Researcher: The target is methylated-DNA--protein-cysteine methyltransferase from Halomonadaceae.

Target sequence: MAFTRFSSPIGEILLCSDAAGLERLVLAAEQTPDPAEVVRDDEALGEARDQLLGYLAGRRRHFSLNLAPGGSDFQRQVWSALLRIPYGETRTYGQLARQLGREGAARAIGAASGANPLPLLIPCHRLVAADGMGGYSGGIELKRRLLVLEGSLGRE

Starting minibinder: SEDEEFLRSLSPSQRRAFENLLPIYRGLSPEGKREFRLWFRQNVGLFKDPEMFKKEAEEAKEDIERRAR

The two are predicted to dock like this:
Amino acid sequence: MAFTRFSSPIGEILLCSDAAGLERLVLAAEQTPDPAEVVRDDEALGEARDQLLGYLAGRRRHFSLNLAPGGSDFQRQVWSALLRIPYGETRTYGQLARQLGREGAARAIGAASGANPLPLLIPCHRLVAADGMGGYSGGIELKRRLLVLEGSLGRE
Amino acid sequence: SEDEEFLRSLSPSQRRAFENLLPIYRGLSPEGKREFRLWFRQNVGLFKDPEMFKKEAEEAKEDIERRAR
Repeated sequence: MAFTRFSSPIGEILLCSDAAGLERLVLAAEQTPDPAEVVRDDEALGEARDQLLGYLAGRRRHFSLNLAPGGSDFQRQVWSALLRIPYGETRTYGQLARQLGREGAARAIGAASGANPLPLLIPCHRLVAADGMGGYSGGIELKRRLLVLEGSLGRE
Repeated sequence: SEDEEFLRSLSPSQRRAFENLLPIYRGLSPEGKREFRLWFRQNVGLFKDPEMFKKEAEEAKEDIERRAR
């Protein structure tokens, strides 16, 4: 496994990959992974870093990167559904539940969304509550900034 | 071509996975194909079961076509 760590407008980002693709992104990273398990390789992860920085600068709306997050079948279904929410749009937990044919599963979808190992790349910030923004693993202020960046905040 | 450049960017295993989706892919407009290639890169690593992945690809195709209408 490889990692890189870099500064961004939203703090330090830690990015990890395996042979299949990007597996983990840590916002506001304060720790470096165990060197016995992961090797720093800034060159191998340079394209991913550049795309993330481009997105945060408002210059990129789509990522062209291979994603390989670990998770349950249900979590992966939720993350795949999140990936289908277009830049600049949002969906409520209930809307995503109906899209997945799992009406009544809004809490489980919220839990799966909160377990997203690749924030930004899998756009869990685009999933909102019916009466407000809902939660976000990187904090509500960061979620607000991302929605403003994408032009979706203030649409209601 | 854009198809040839995309295929060269894939690993051998990813290329084999994409080949299983060619019947789905060929029916898309040029714009739909660009959207499908982005979807593929984001999703090929999310599914271990090829049959589940093909089902997700069929749903992605329908979403792409719906947005184009």

Modeller: Every structure and outcome here is a computed prediction, not a laboratory measurement.

Researcher: E59, in the binder's fourth helix, forms a salt bridge with target R84. Does E59S improve affinity?

Modeller: No, predicted affinity is steady. Serine hydrogen-bonds to R84 and binder E56 takes over the salt bridge, which probably compensates. Binder R41 loses its hydrogen bond to target S64. The starting design remains the current lead.

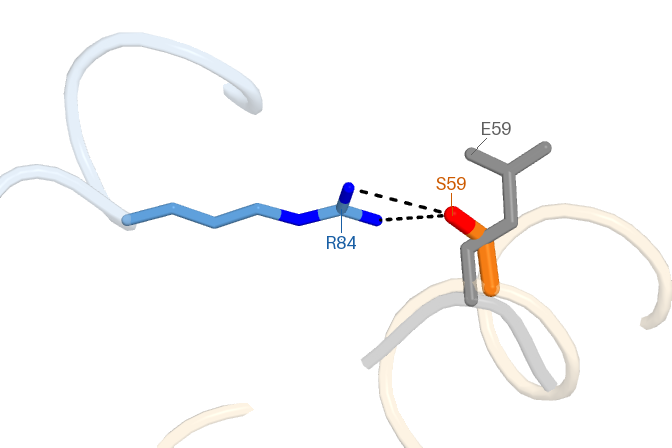
E59S beside target R84, with the old side chain gray, the new one orange and target residues blue. Only one of the repeated predictions is pictured each time, with dashes for its possible hydrogen bonds; a bond that most other predictions lack is treated as absent in the text.

Researcher: L46, in the binder's third helix, rests against target L67, P69, W79 and S80, with a backbone hydrogen bond to R76. How do you rate L46A?

Modeller: Very harmful, most likely. The model cannot place this candidate reliably. Alanine is presumably too small to fill that largely hydrophobic patch.

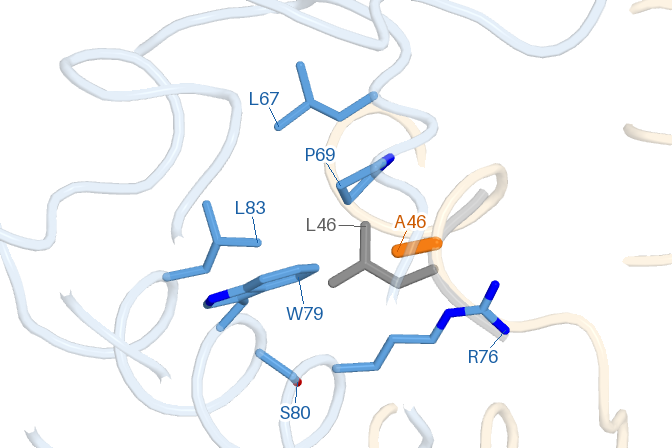
L46A with target L67, P69, R76, W79, S80 and L83.

Researcher: Binder loop residue F47 lies against target S80. What does F47S do to affinity?

Modeller: It lowers predicted affinity, and the binding position becomes uncertain. The ring may supply surface contact or support the loop in a way serine cannot.

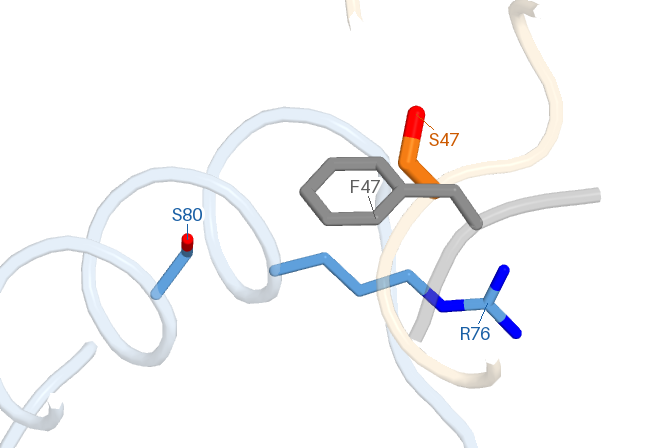
F47S near target R76 and S80.

Researcher: D63, in the binder's fourth helix, also forms a salt bridge with target R84. How does D63Y rank against the current lead?

Modeller: They look equivalent in the prediction. Tyrosine only grazes target R84 and P86, while the contacts of binder L38 with target H62 and binder R41 with target S64 lapse. The salt bridge seems dispensable, and the lead stays.

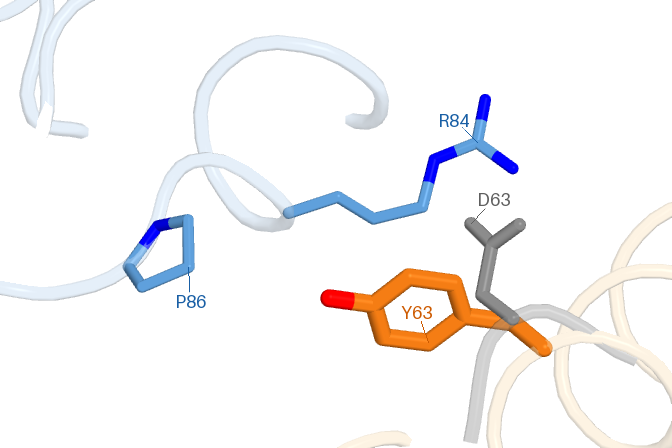
D63Y near target R84 and P86.

Researcher: Q42, in the binder's third helix, sits against target L67 and L83. Does Q42I make a better binder?

Modeller: No, a far worse one by prediction, with no dependable bound arrangement. Isoleucine might seem suited to leucine neighbours, but its branch near the backbone may fit poorly where flexible glutamine can adapt.

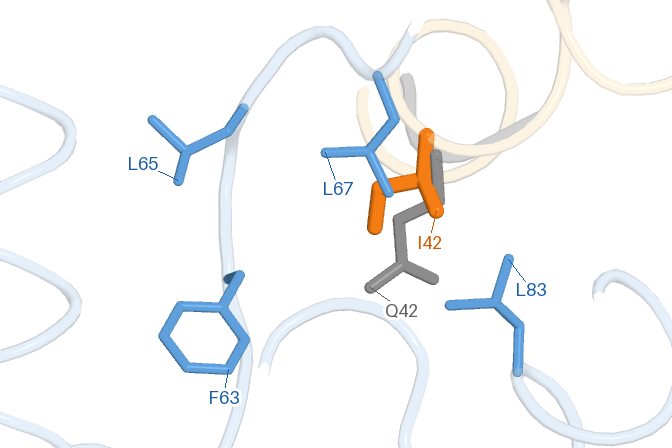
Q42I with target F63, L65, L67 and L83.

Researcher: Back at binder L46, on the patch around target W79, does L46Q improve affinity?

Modeller: No, predicted affinity drops sharply, and the model finds no convincing placement. Glutamine has the length alanine lacks, so the site probably needs hydrophobic character as well as size.

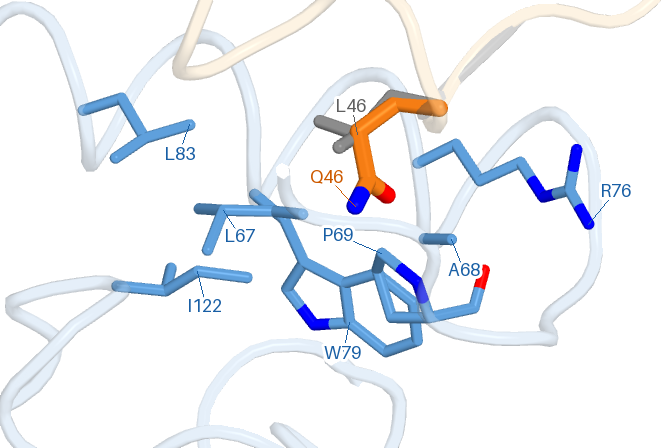
L46Q laid onto the earlier design's pose, with target L67, P69, R76, W79 and L83.

Researcher: Q14, in the binder's second helix, hydrogen-bonds to target N66. How do you rate Q14R?

Modeller: Neutral, most likely. Arginine keeps that bond and reaches the backbone of target A20, while binder Q42 bonds to target F63's backbone. However, binder L38 leaves target H62, and binder R41 loses its bond to target S64. The gains and losses may cancel, and the lead is unchanged.

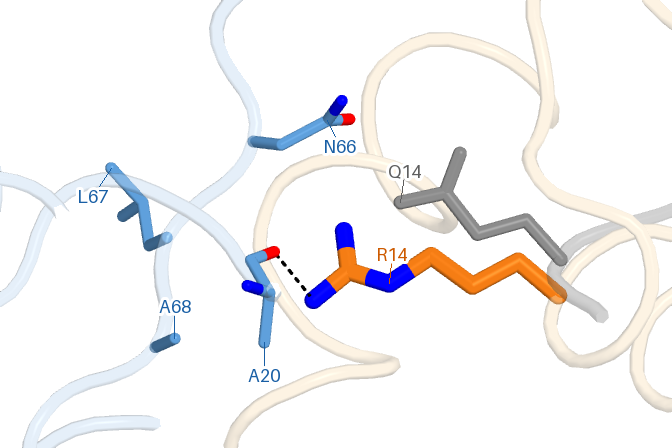
Q14R with target A20, N66, L67 and A68.

Researcher: Binder loop residue S11 has no consistent contact with the target. What does S11T do to affinity?

Modeller: It raises predicted affinity, and this candidate becomes the current lead. Threonine brushes target A19 and A20, and binder R41 settles against target N66, though binder L38 leaves target H62. The added methyl may suit the small alanines, but such light contact only partly explains the gain.

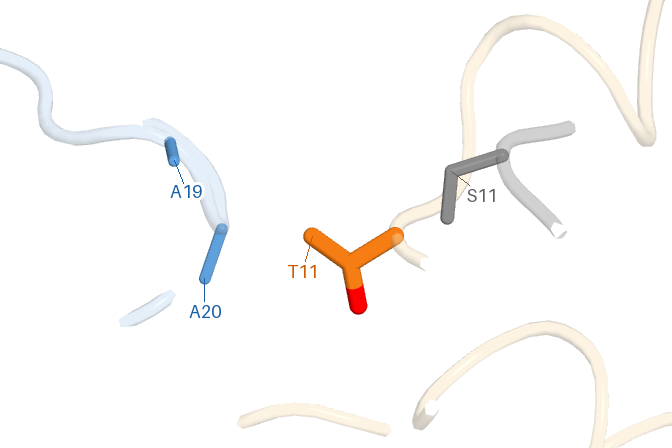
S11T beside target A19 and A20.

Researcher: In this lead, binder D63 only skims target R84. How does D63M rank against it?

Modeller: Neither is predicted to bind more strongly. Methionine lies against R84, but that contact apparently adds little, so D63 stays.

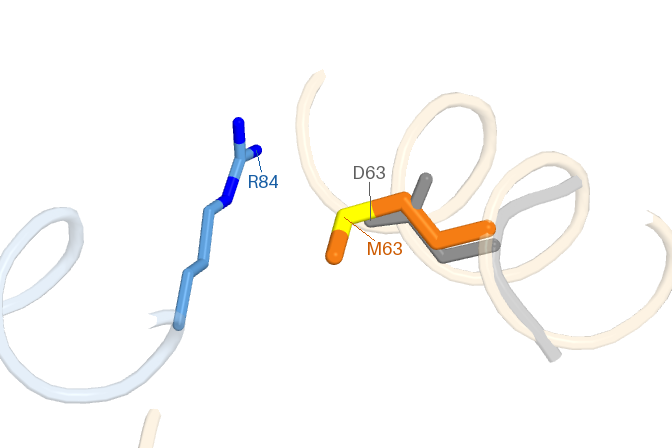
D63M beside target R84.

Researcher: Does D63E, at that same light contact with target R84, make a better binder?

Modeller: No, it is predicted to be no different. The longer acid still only brushes R84, and binder R41 loses its hydrogen bond to target S64. This position seems tolerant of varied chemistry, and the lead stands.

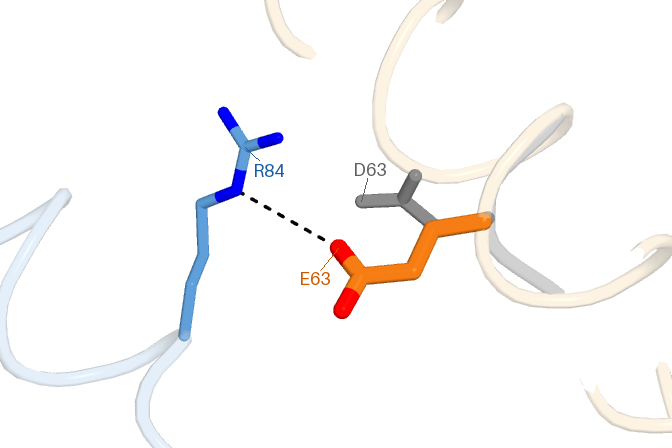
D63E beside target R84.

Researcher: R41, in the binder's third helix, lies along target S64 and N66, hydrogen-bonds to both, and shares a backbone-to-backbone bond with L67. Does R41F improve affinity?

Modeller: No, predicted affinity drops. Phenylalanine retains only the contact with S64. Binder Q14 switches from target A20's backbone to N66, and binder L38 and L46 regain target H62 and L67, respectively. That apparently cannot replace arginine's hydrogen bonding along this target loop.

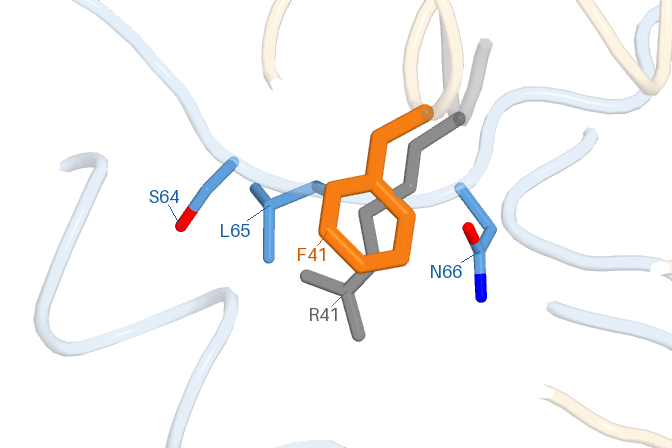
R41F with target S64, L65 and N66.

Researcher: L38, in the same binder helix, touches target S64. How do you rate L38R?

Modeller: Strongly beneficial, most likely, and it joins S11T in the current lead. Arginine lies across both target H62 and S64. Its reach and polar tip may suit this polar stretch better than leucine does, although no new salt bridge or hydrogen bond appears to explain so large a gain.

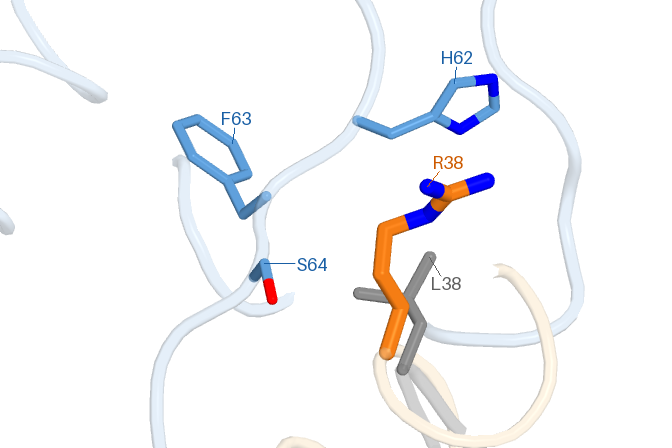
L38R with target H62, F63 and S64.

Researcher: Binder L46 now contacts target P69, R76, W79 and S80, with its backbone bond to R76. What does L46D do to affinity?

Modeller: It lowers predicted affinity greatly, leaving no trustworthy placement. Burying a short, charged side chain beside W79 is probably costly, even with R76 nearby.

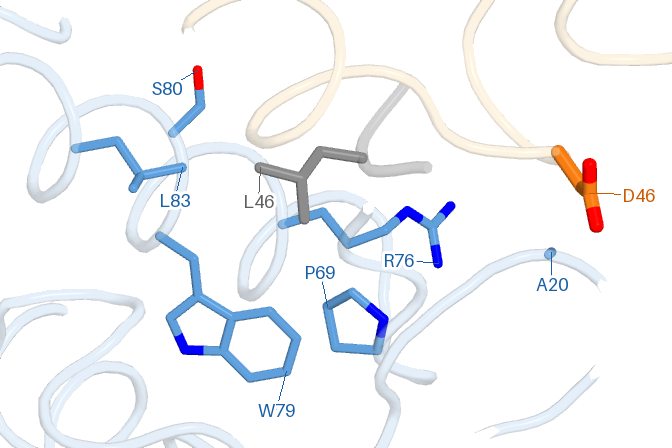
L46D laid onto the earlier design's pose, with target P69, R76, W79, S80 and L83.

Researcher: Binder Q14 now hydrogen-bonds to target A20's backbone. How does Q14R rank against this lead?

Modeller: The candidate appears stronger in the prediction and becomes the current lead. Arginine bonds to the backbones of both target A20 and L67. Binder S9 gains a hydrogen bond to target N66, binder T11 settles on target A20, and binder K48 forms a salt bridge with target D73. The same substitution was neutral earlier, so T11, R38 or both may position the binder to benefit from it.

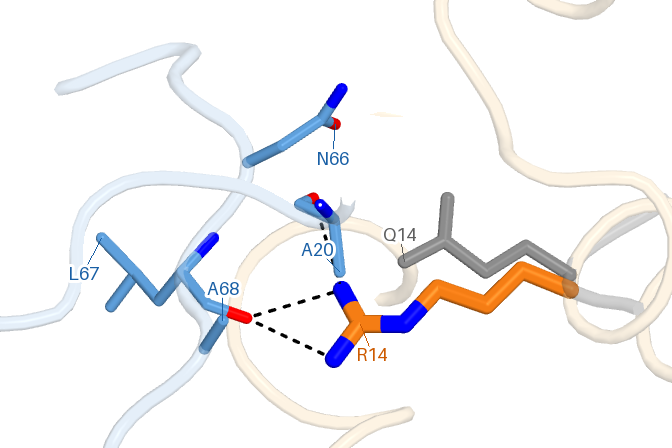
Q14R in the design carrying T11 and R38, with target A20, N66, L67 and A68.

Researcher: Binder T11 rests on target A20. Does T11L make a better binder?

Modeller: No, the prediction is a much worse one. Leucine still touches A20, and binder R14 now leans on it too. But R14 loses its bond to target L67's backbone, and binder S9 loses its bonding to target N66. The larger side chain probably pushes these neighbours out of position.

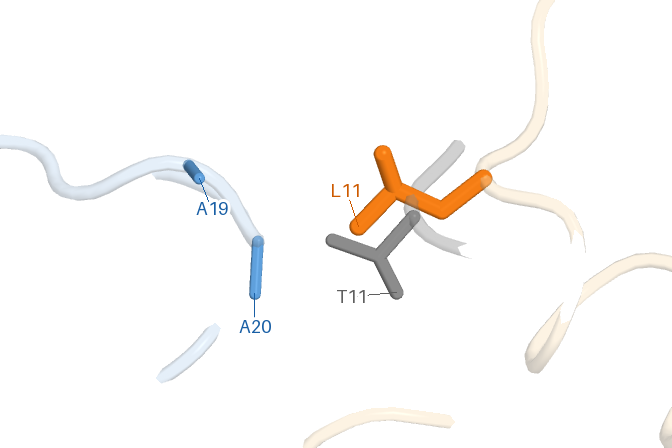
T11L beside target A19 and A20.

Researcher: In the current lead, binder L46 sits against target R76, W79 and S80. Does L46Q improve affinity here?

Modeller: No, predicted affinity again falls steeply, with no reliable placement. The gains elsewhere apparently cannot make up for a polar residue at this site.

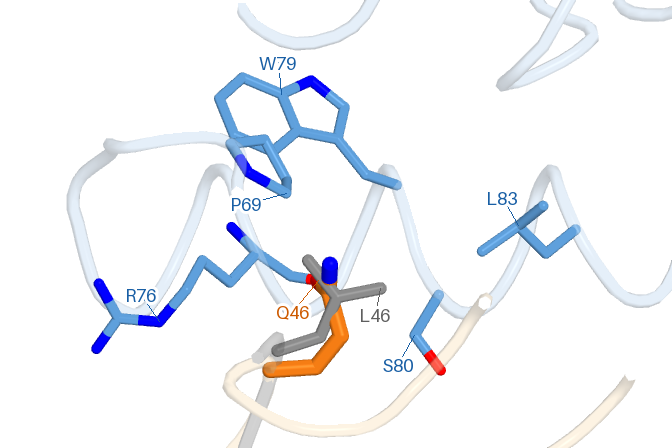
L46Q laid onto the earlier design's pose, with target P69, R76, W79, S80 and L83.

Researcher: Which design is best overall?

Modeller: The one carrying S11T, L38R and Q14R. It is predicted to bind far better than the starting design, with a confidently modelled interface.

Final sequence: SEDEEFLRSLTPSRRRAFENLLPIYRGLSPEGKREFRRWFRQNVGLFKDPEMFKKEAEEAKEDIERRAR

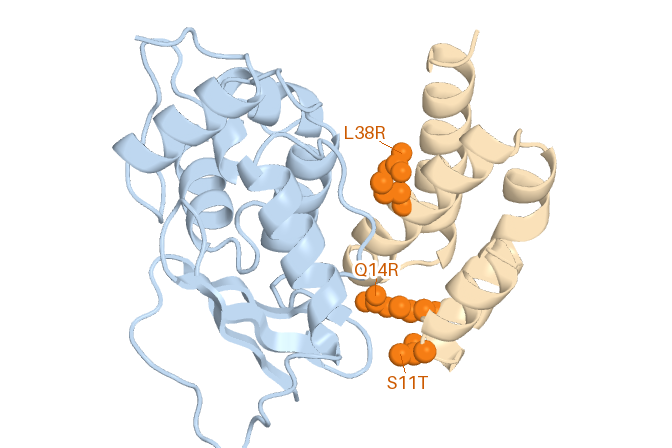
The whole final complex, with the target pale blue, the binder pale orange and side chains that differ from the start as orange spheres.

Researcher: What does this target want from a binder?

Modeller: The predictions favor a hydrophobic anchor flanked by polar contacts. Keep binder L46 against target R76, W79 and S80, the F47 ring beside S80, and flexible Q42 against target L67 and L83.

Along the target loop from H62 to L67, they favor long, polar arginines at binder positions 38 and 41. Arginine at binder position 14 also helps once T11 and R38 are present, linking the backbones of target A20 and L67. Binder position 11 suits a modestly sized threonine, which touches target A20 and seems to leave room for binder S9 to bond to target N66. The tested substitutions at binder positions 59 and 63, near target R84, make little predicted difference.

The predictions argue against small, polar or acidic replacements for binder L46, serine at 47, isoleucine at 42, phenylalanine at 41 and the added bulk of leucine at 11.